Mutations in an antibody Fv directed at a response regulatory domain

The target is a response regulatory domain-containing protein from unclassified Elusimicrobiota, or one domain of it: MPAPVYILIVDDDPMILDLMTATLESAGYRVTTATDAWQEVVQAQGLKIGLVISDIQMPGVGTGVDAVKHLRSLPTISPLLPVIFMTGLSLERAREMIPKDPKIRLIGKPLNFEELRVAIRELTGIDRPL

The starting Fv is: VH: EVQLLESGGGLVQPGGSLRLSCAASGFYFRHGIMSWVRQAPGKGLEWVSAIAPHQRDTYYADSVKGRFTISRDNSKNTLYLQMNSLRAEDTAVYYCAKSPSSKFRRDFWGQGTLVTVSS VL: DIVMTQSPDSLAVSLGERATINCKSSQSLLLPFFKGYFLAWYQQKPGQPPKLLIYWASKRASGVPDRFSGSGSGTDFTLTISSLQAEDVAVYYCQQQLSIALTFGQGTKVEIK

Backbone model:
């Protein structure tokens, strides 16, 4: 059996992680979570990650953008790894912080799960009701 | 407040087995990487094992691979270490630990549980 | 695994004097694109679990007095206690946090001279 492909959700707010995990697992996705960039990087080395959904800003060393740049530089991870950034900032401010990249999407907080569904479909081709 | 409480230590003969438990409270256990760290009497700290939130990502020190199995039950907020084929060099205080997060900016350790392997 | 080496193994320092502990890793603890080093310092007093002092090589953990400071880069790191207090008698460990196999240095015992 091939190894399962995971969605990795990164946010320092455990309530966001709970909500996202419950929603995506109910839709049939395999999900893992990280509360910071260290946990994100460590888990990505051990799992086949097909999509990252990450907050842009987290306290500590490095941002969600920095972590994604690192992940895409690893030899075991595609430099085209799909990414959805989540932000509580205005979308105008957030777009200034993230790379212009066709495999990156941006959604606002509070989360709109229809927007998330569309972003997942556009990035992965998988369309599951959320 | 965060609390970690280990249990299950004791005296066991070489070749025996023990199962350690760590009851966690005061944080969102299910989203954290959890670890076991041990300290032999008079010696330094030795990382033993870690487990990711998803339970499939388990990691072991070479000294315990094949003999120890880490697991977690996120519905019970409990971390486990199944220790088989115990040897004298496994004698130690075993701590369960939670790595720091950006929110708390500190780690958390239990008080430890003593495992003694002797005939 | 990343090997962590501390020096000295033990250190005796007069009250109010500076204590310096060195830690060397077998490889750089910097990840590209990150703005810090994955190195922590722990304090352990007899009969107690370890307590985090410093993370990211130089950031003090919550509640840690400012007499504790961490410095260094690449593979070479230092913990400094600027004015040793009686309650600082302990064993100090460095730990790499670059990989999940969170290896420790062998420890440095600090005593009052």

Numbering is sequential along each chain rather than by an antibody scheme. Binder residues carry VH or VL, and unprefixed residues are the target's. At the site, VH meets the helix bearing Pro14, Leu17 and Asp18 and the strand from Arg30 to Thr33, while VL reaches Val61, Lys69 and His70. Both chains contact the helix carrying Trp38. All structures and binding effects are computed rather than measured, and may be mistaken.

(1) The first candidate combines VH S99G in CDR-H3, where serine grazes Trp38, with VL F33L in CDR-L1, where phenylalanine rests against Lys69 and His70. The model expects binding to hold, and the starting design remains the baseline. Leucine keeps both partners and glycine has none, suggesting that neither original side chain is essential in this setting.

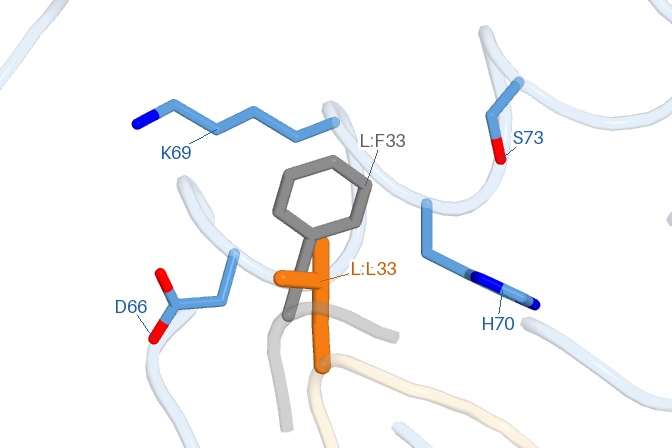
VL F33L is shown with the old side chain gray, the new one orange, and target residues including Lys69 and His70 blue. In every panel, a dashed line is a polar contact in that particular model; the discussion ignores those that don't recur across predictions.

(2) VH H31T replaces a CDR-H1 histidine that contacts Pro14 and Leu17 and hydrogen-bonds to Asp18 and Thr33. VH H54M replaces a CDR-H2 histidine bonded to the Val31 backbone. Predicted binding is on par with the baseline, which stays. Threonine meets Thr35 and bonds through its backbone to Gln39, while methionine lies against Thr33, perhaps offsetting the losses.

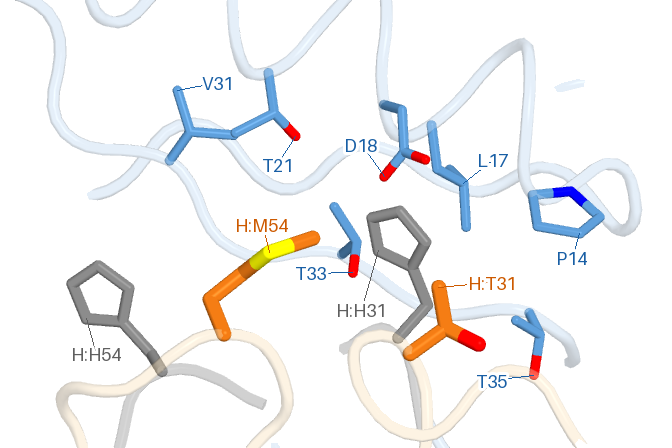
VH H31T and H54M appear with Asp18, Val31, Thr33 and Thr35.

(3) VH S99L and VL F38D alter two neighbours of Trp38, the glancing serine and a CDR-L1 phenylalanine packed against it. Computed affinity roughly matches the baseline, and neither mutation is kept. Leucine now packs against Trp38 and aspartate hydrogen-bonds to it, which may compensate for the missing ring.

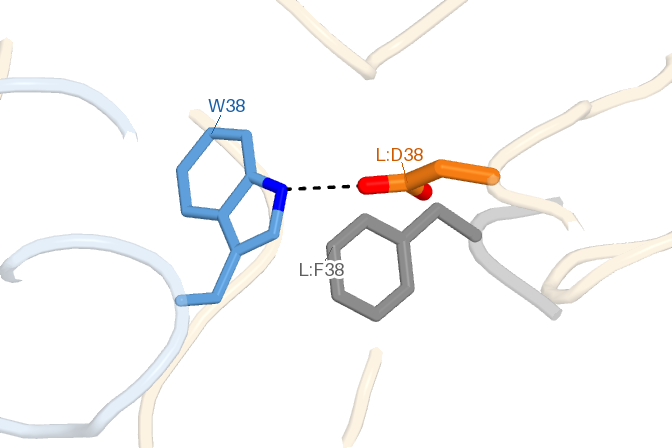
VL F38D is shown beside Trp38.

(4) VH H54N changes the histidine bonded to Val31, and VL L98Y changes a CDR-L3 leucine that brushes Trp38 and Val42. All told, this variant is predicted to bind more strongly, and it becomes the baseline. Asparagine touches and hydrogen-bonds to Thr32, a plausible match of amide and hydroxyl. Tyrosine only skims Val42 and Gln45, but VL Leu102 gains contact with Trp38. Either mutation could be responsible.

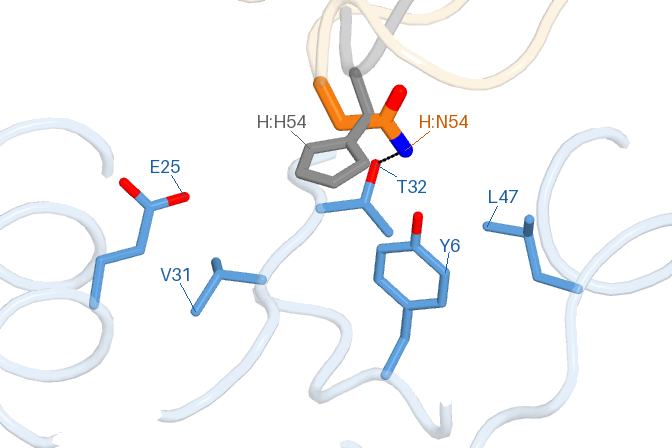
VH H54N appears with Tyr6, Val31 and Thr32.

(5) VH I33N replaces a CDR-H1 isoleucine lying against Trp38 and Gln39, and VH S99M replaces the serine, now packed against Trp38. The model expects binding to fall, so both are dropped. Asparagine bonds to Gln39 and methionine hardly reaches it. Neither covers Trp38, a likely cost.

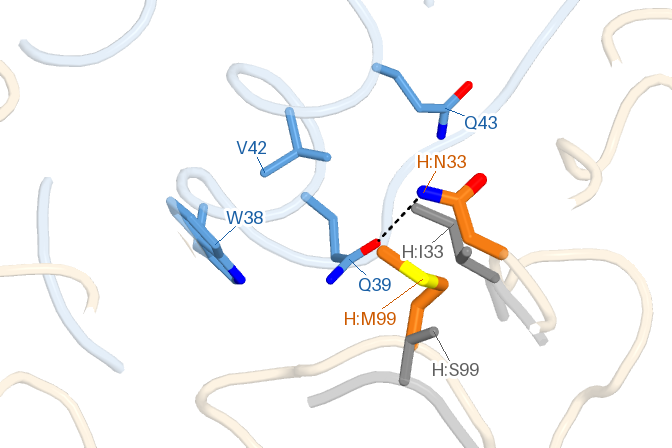
VH I33N and S99M are shown with Trp38 and Gln39.

(6) VL F33L, at Lys69 and His70, is paired with VL Y98L, which reverts the tyrosine near Val42 and Gln45. Modelled binding is far weaker than that of the baseline, which stands. VL Leu33 keeps its partners and VL Leu98 makes a backbone hydrogen bond to Gln45, yet VH Pro100 and VL Leu102 leave Trp38. Since VL F33L is tolerated in candidate 1, the reversion is the likelier cause.

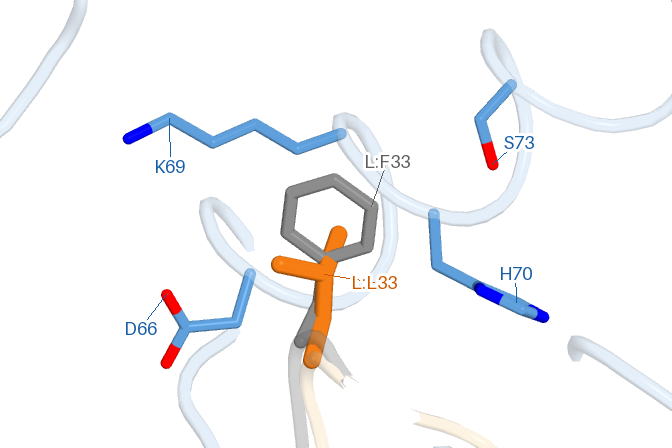
VL F33L appears with Asp66, Lys69, His70 and Ser73.

(7) VH Y28I changes a CDR-H1 tyrosine resting on Pro14, and VL I100L changes a CDR-L3 isoleucine in slight contact with Val42. Predicted affinity is about level, leaving the baseline unchanged. VH Ile28 still meets Pro14, and VL Leu100 reaches Trp38, Val42 and Gln43. Both positions seem to accept another hydrophobic shape.

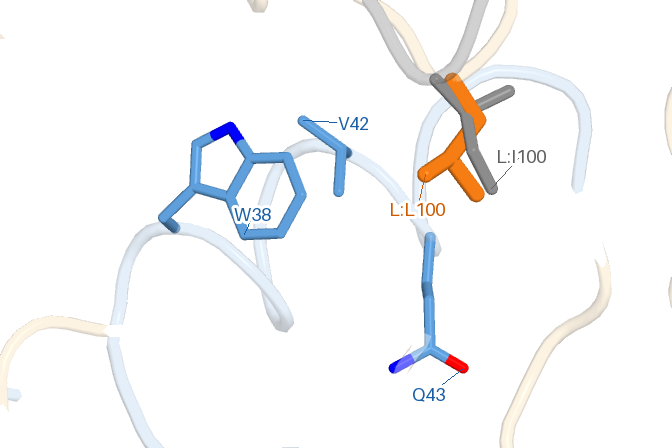
VL I100L is shown with Trp38, Val42 and Gln43.

(8) VL F33L, again at Lys69 and His70, accompanies VL L102F, at a CDR-L3 leucine touching Trp38. Overall, the variant is expected to bind more weakly and is set aside. Both positions keep their partners and VL Phe102 adds Val42, so the contacts do not explain the decline.

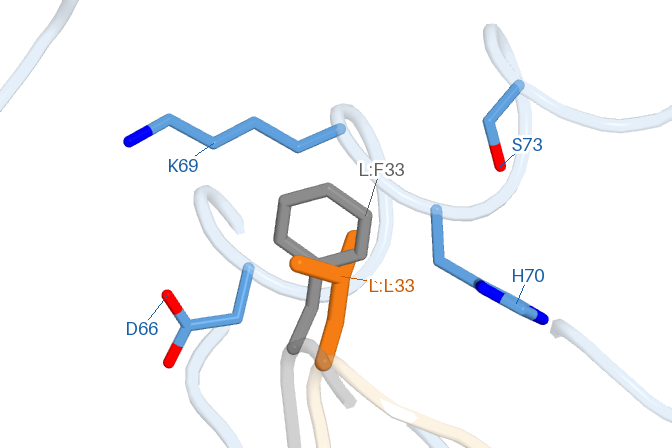
VL F33L is drawn near Lys69 and His70.

(9) In CDR-H3, VH P100A removes a proline set against Trp38, and VH S101H replaces a serine hydrogen-bonded to Asp36. The model expects binding to rise, and both mutations enter the baseline. Alanine makes no lasting contact, whereas histidine lies against Trp38 and Val61. Its ring may suit this nonpolar patch better than a small hydroxyl group, although removing proline could also help the loop settle.

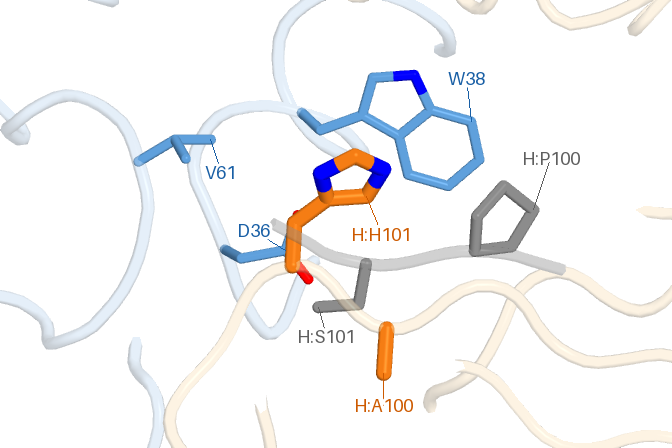
VH P100A and S101H appear with Asp36, Trp38 and Val61.

(10) VH R56V replaces a CDR-H2 arginine bonded to Tyr6 and close to the like-charged Arg30. VL F34I replaces a CDR-L1 phenylalanine nestled among Ala37, Val41, Gly62, Asp66, Ala67 and His70. Predicted binding is far weaker, and the baseline stays. Valine scarcely reaches Tyr6, and isoleucine meets only Val61 and Ala67. An underfilled pocket and lost hydrogen bonds probably outweigh any relief of repulsion.

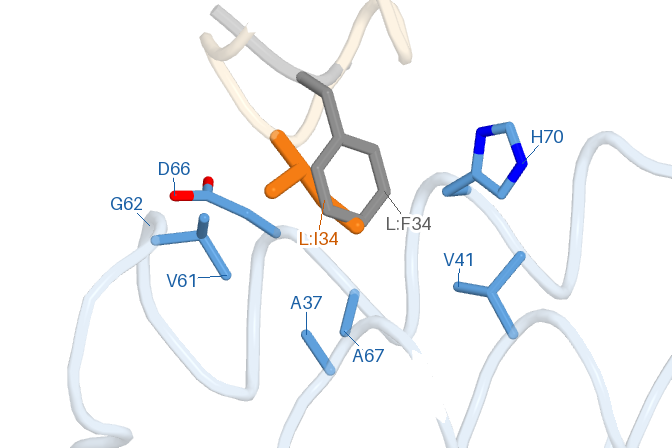
VL F34I is shown among Ala37, Val41, Val61, Ala67 and His70.

(11) VH R30K alters the CDR-H1 arginine salt-bridged to Asp18, and VL I100D alters the isoleucine now packed against Val42. Computed affinity drops sharply, and the pair is discarded. Lysine preserves the bridge, but aspartate leaves Val42 and only grazes Gln45. A charge beside that nonpolar side chain is the more plausible cause.

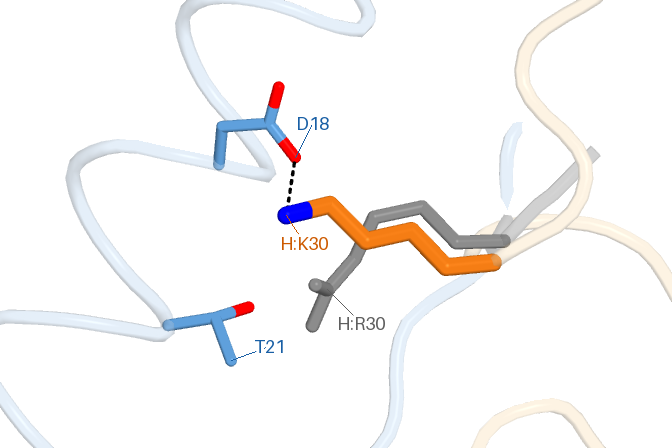
VH R30K appears with Asp18 and Thr21.

(12) VL P32I and F33L change adjacent CDR-L1 residues, a proline brushing His70 and the phenylalanine on Lys69 and His70. Taken together, they are predicted to weaken binding and are not retained. Isoleucine finds no stable partner, while leucine adds Asp66 as VL Phe34 loses it. Proline may help hold the loop's shape.

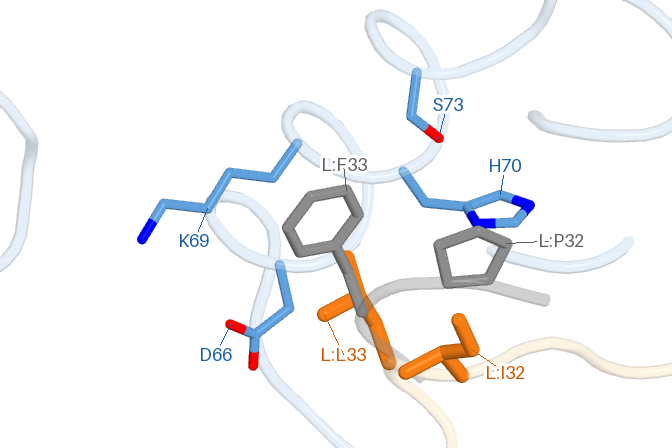
VL P32I and F33L are shown with Asp66, Lys69 and His70.

(13) VH H31T removes the histidine bonded to Asp18 and Thr33, while VL L31S replaces a CDR-L1 leucine lightly touching His70. The model expects binding to fall steeply, so the baseline stands. Threonine contacts only Leu17, serine has no steady partner, and VL Phe33 shifts from Lys69 toward Ala37 and Val41. Because VH H31T is tolerated in candidate 2, the loss may reflect a disturbed CDR-L1 or the absence of the compensating contacts seen there.

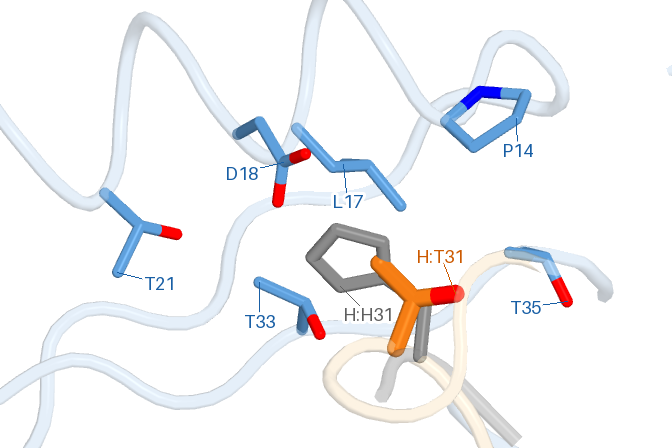
VH H31T appears with Pro14, Leu17, Asp18 and Thr33.

(14) VL F33W enlarges the ring on Lys69 and His70, and VL Y98V replaces the tyrosine whose backbone now bonds to Gln45. Modelled binding is far weaker than the baseline's, and neither is kept. Tryptophan trades Lys69 for Val41, Asp66 and Ala67, valine loses the bond, and VL Gln97 stops packing against Trp38. As in candidate 6, losing tyrosine may loosen the packing around Trp38, though both candidates also alter VL Phe33.

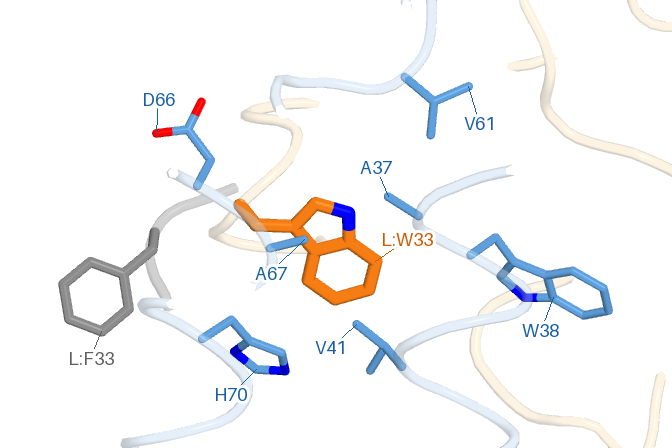
VL F33W is shown with Val41, Asp66, Ala67 and His70.

(15) VH D57Y replaces a CDR-H2 aspartate that bonds to Tyr6 and touches Leu47. VL Q97Y replaces a CDR-L3 glutamine that holds Trp38 by packing and a backbone hydrogen bond. Predicted affinity decreases, and the baseline remains. VL Tyr97 keeps both interactions, while VH Tyr57 spreads over Val42, Gln43, Gly46 and Leu47. That extra packing may not repay the lost bond to Tyr6.

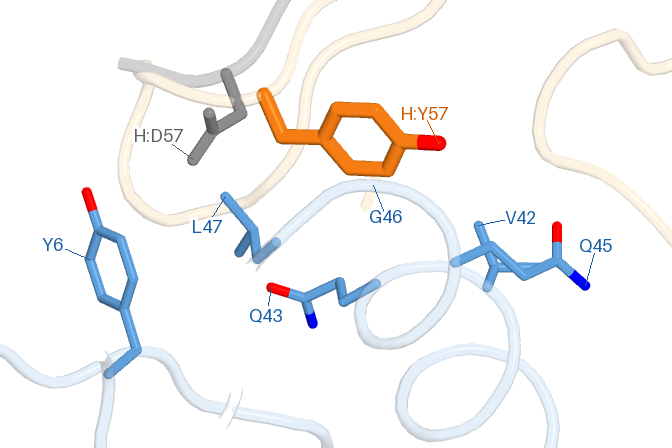
VH D57Y appears with Tyr6, Val42, Gln43 and Leu47.

(16) VH P53K changes a CDR-H2 proline in marginal contact with Thr33, Gln39 and Gln43, and VH H101N changes the histidine on Trp38 and Val61. In sum, the variant is expected to bind more weakly and is dropped. Lysine lies along Thr32 and Thr33, but asparagine merely brushes Asp36. This fits a preference for a ring at VH position 101 without isolating it.

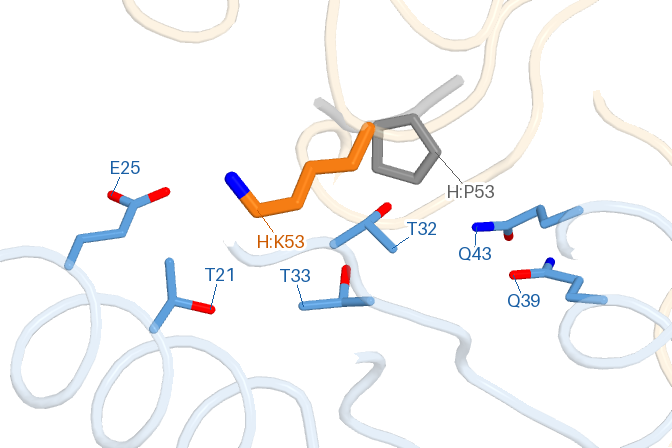
VH P53K is shown with Thr32, Thr33, Gln39 and Gln43.

The best design is candidate 9, which carries VH H54N, P100A and S101H with VL L98Y and is predicted to bind far more strongly than the start: VH: EVQLLESGGGLVQPGGSLRLSCAASGFYFRHGIMSWVRQAPGKGLEWVSAIAPNQRDTYYADSVKGRFTISRDNSKNTLYLQMNSLRAEDTAVYYCAKSAHSKFRRDFWGQGTLVTVSS VL: DIVMTQSPDSLAVSLGERATINCKSSQSLLLPFFKGYFLAWYQQKPGQPPKLLIYWASKRASGVPDRFSGSGSGTDFTLTISSLQAEDVAVYYCQQQYSIALTFGQGTKVEIK

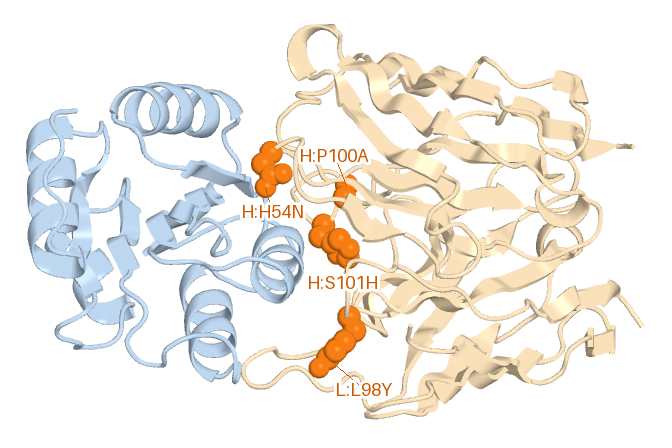
The final complex has the target pale blue, the binder pale orange, and side chains that differ from the start as orange spheres.

In this confidently modelled interface, the predictions favor enclosing Trp38 with VH Ile33 and His101 and VL Phe38, Gln97 and Leu102. They also favor rings at VH position 101, over Val61, and VL position 34, between Val41 and His70, along with an aliphatic residue at VL position 100 against Val42. Tyrosine appears preferred at VL position 98, perhaps indirectly. On the polar side, the favored design pairs VH Asn54 with Thr32, VH Arg56 and Asp57 with Tyr6, and VH Arg30 and His31 with Asp18.

Every mutation comes in a pair, so these assignments remain inferences. With that caution, the predictions argue against uncovering Trp38, placing a charge beside Val42, shrinking VL Phe34, or disturbing VL Leu31 and Pro32, and they give no support to adding bulk merely to gain contacts.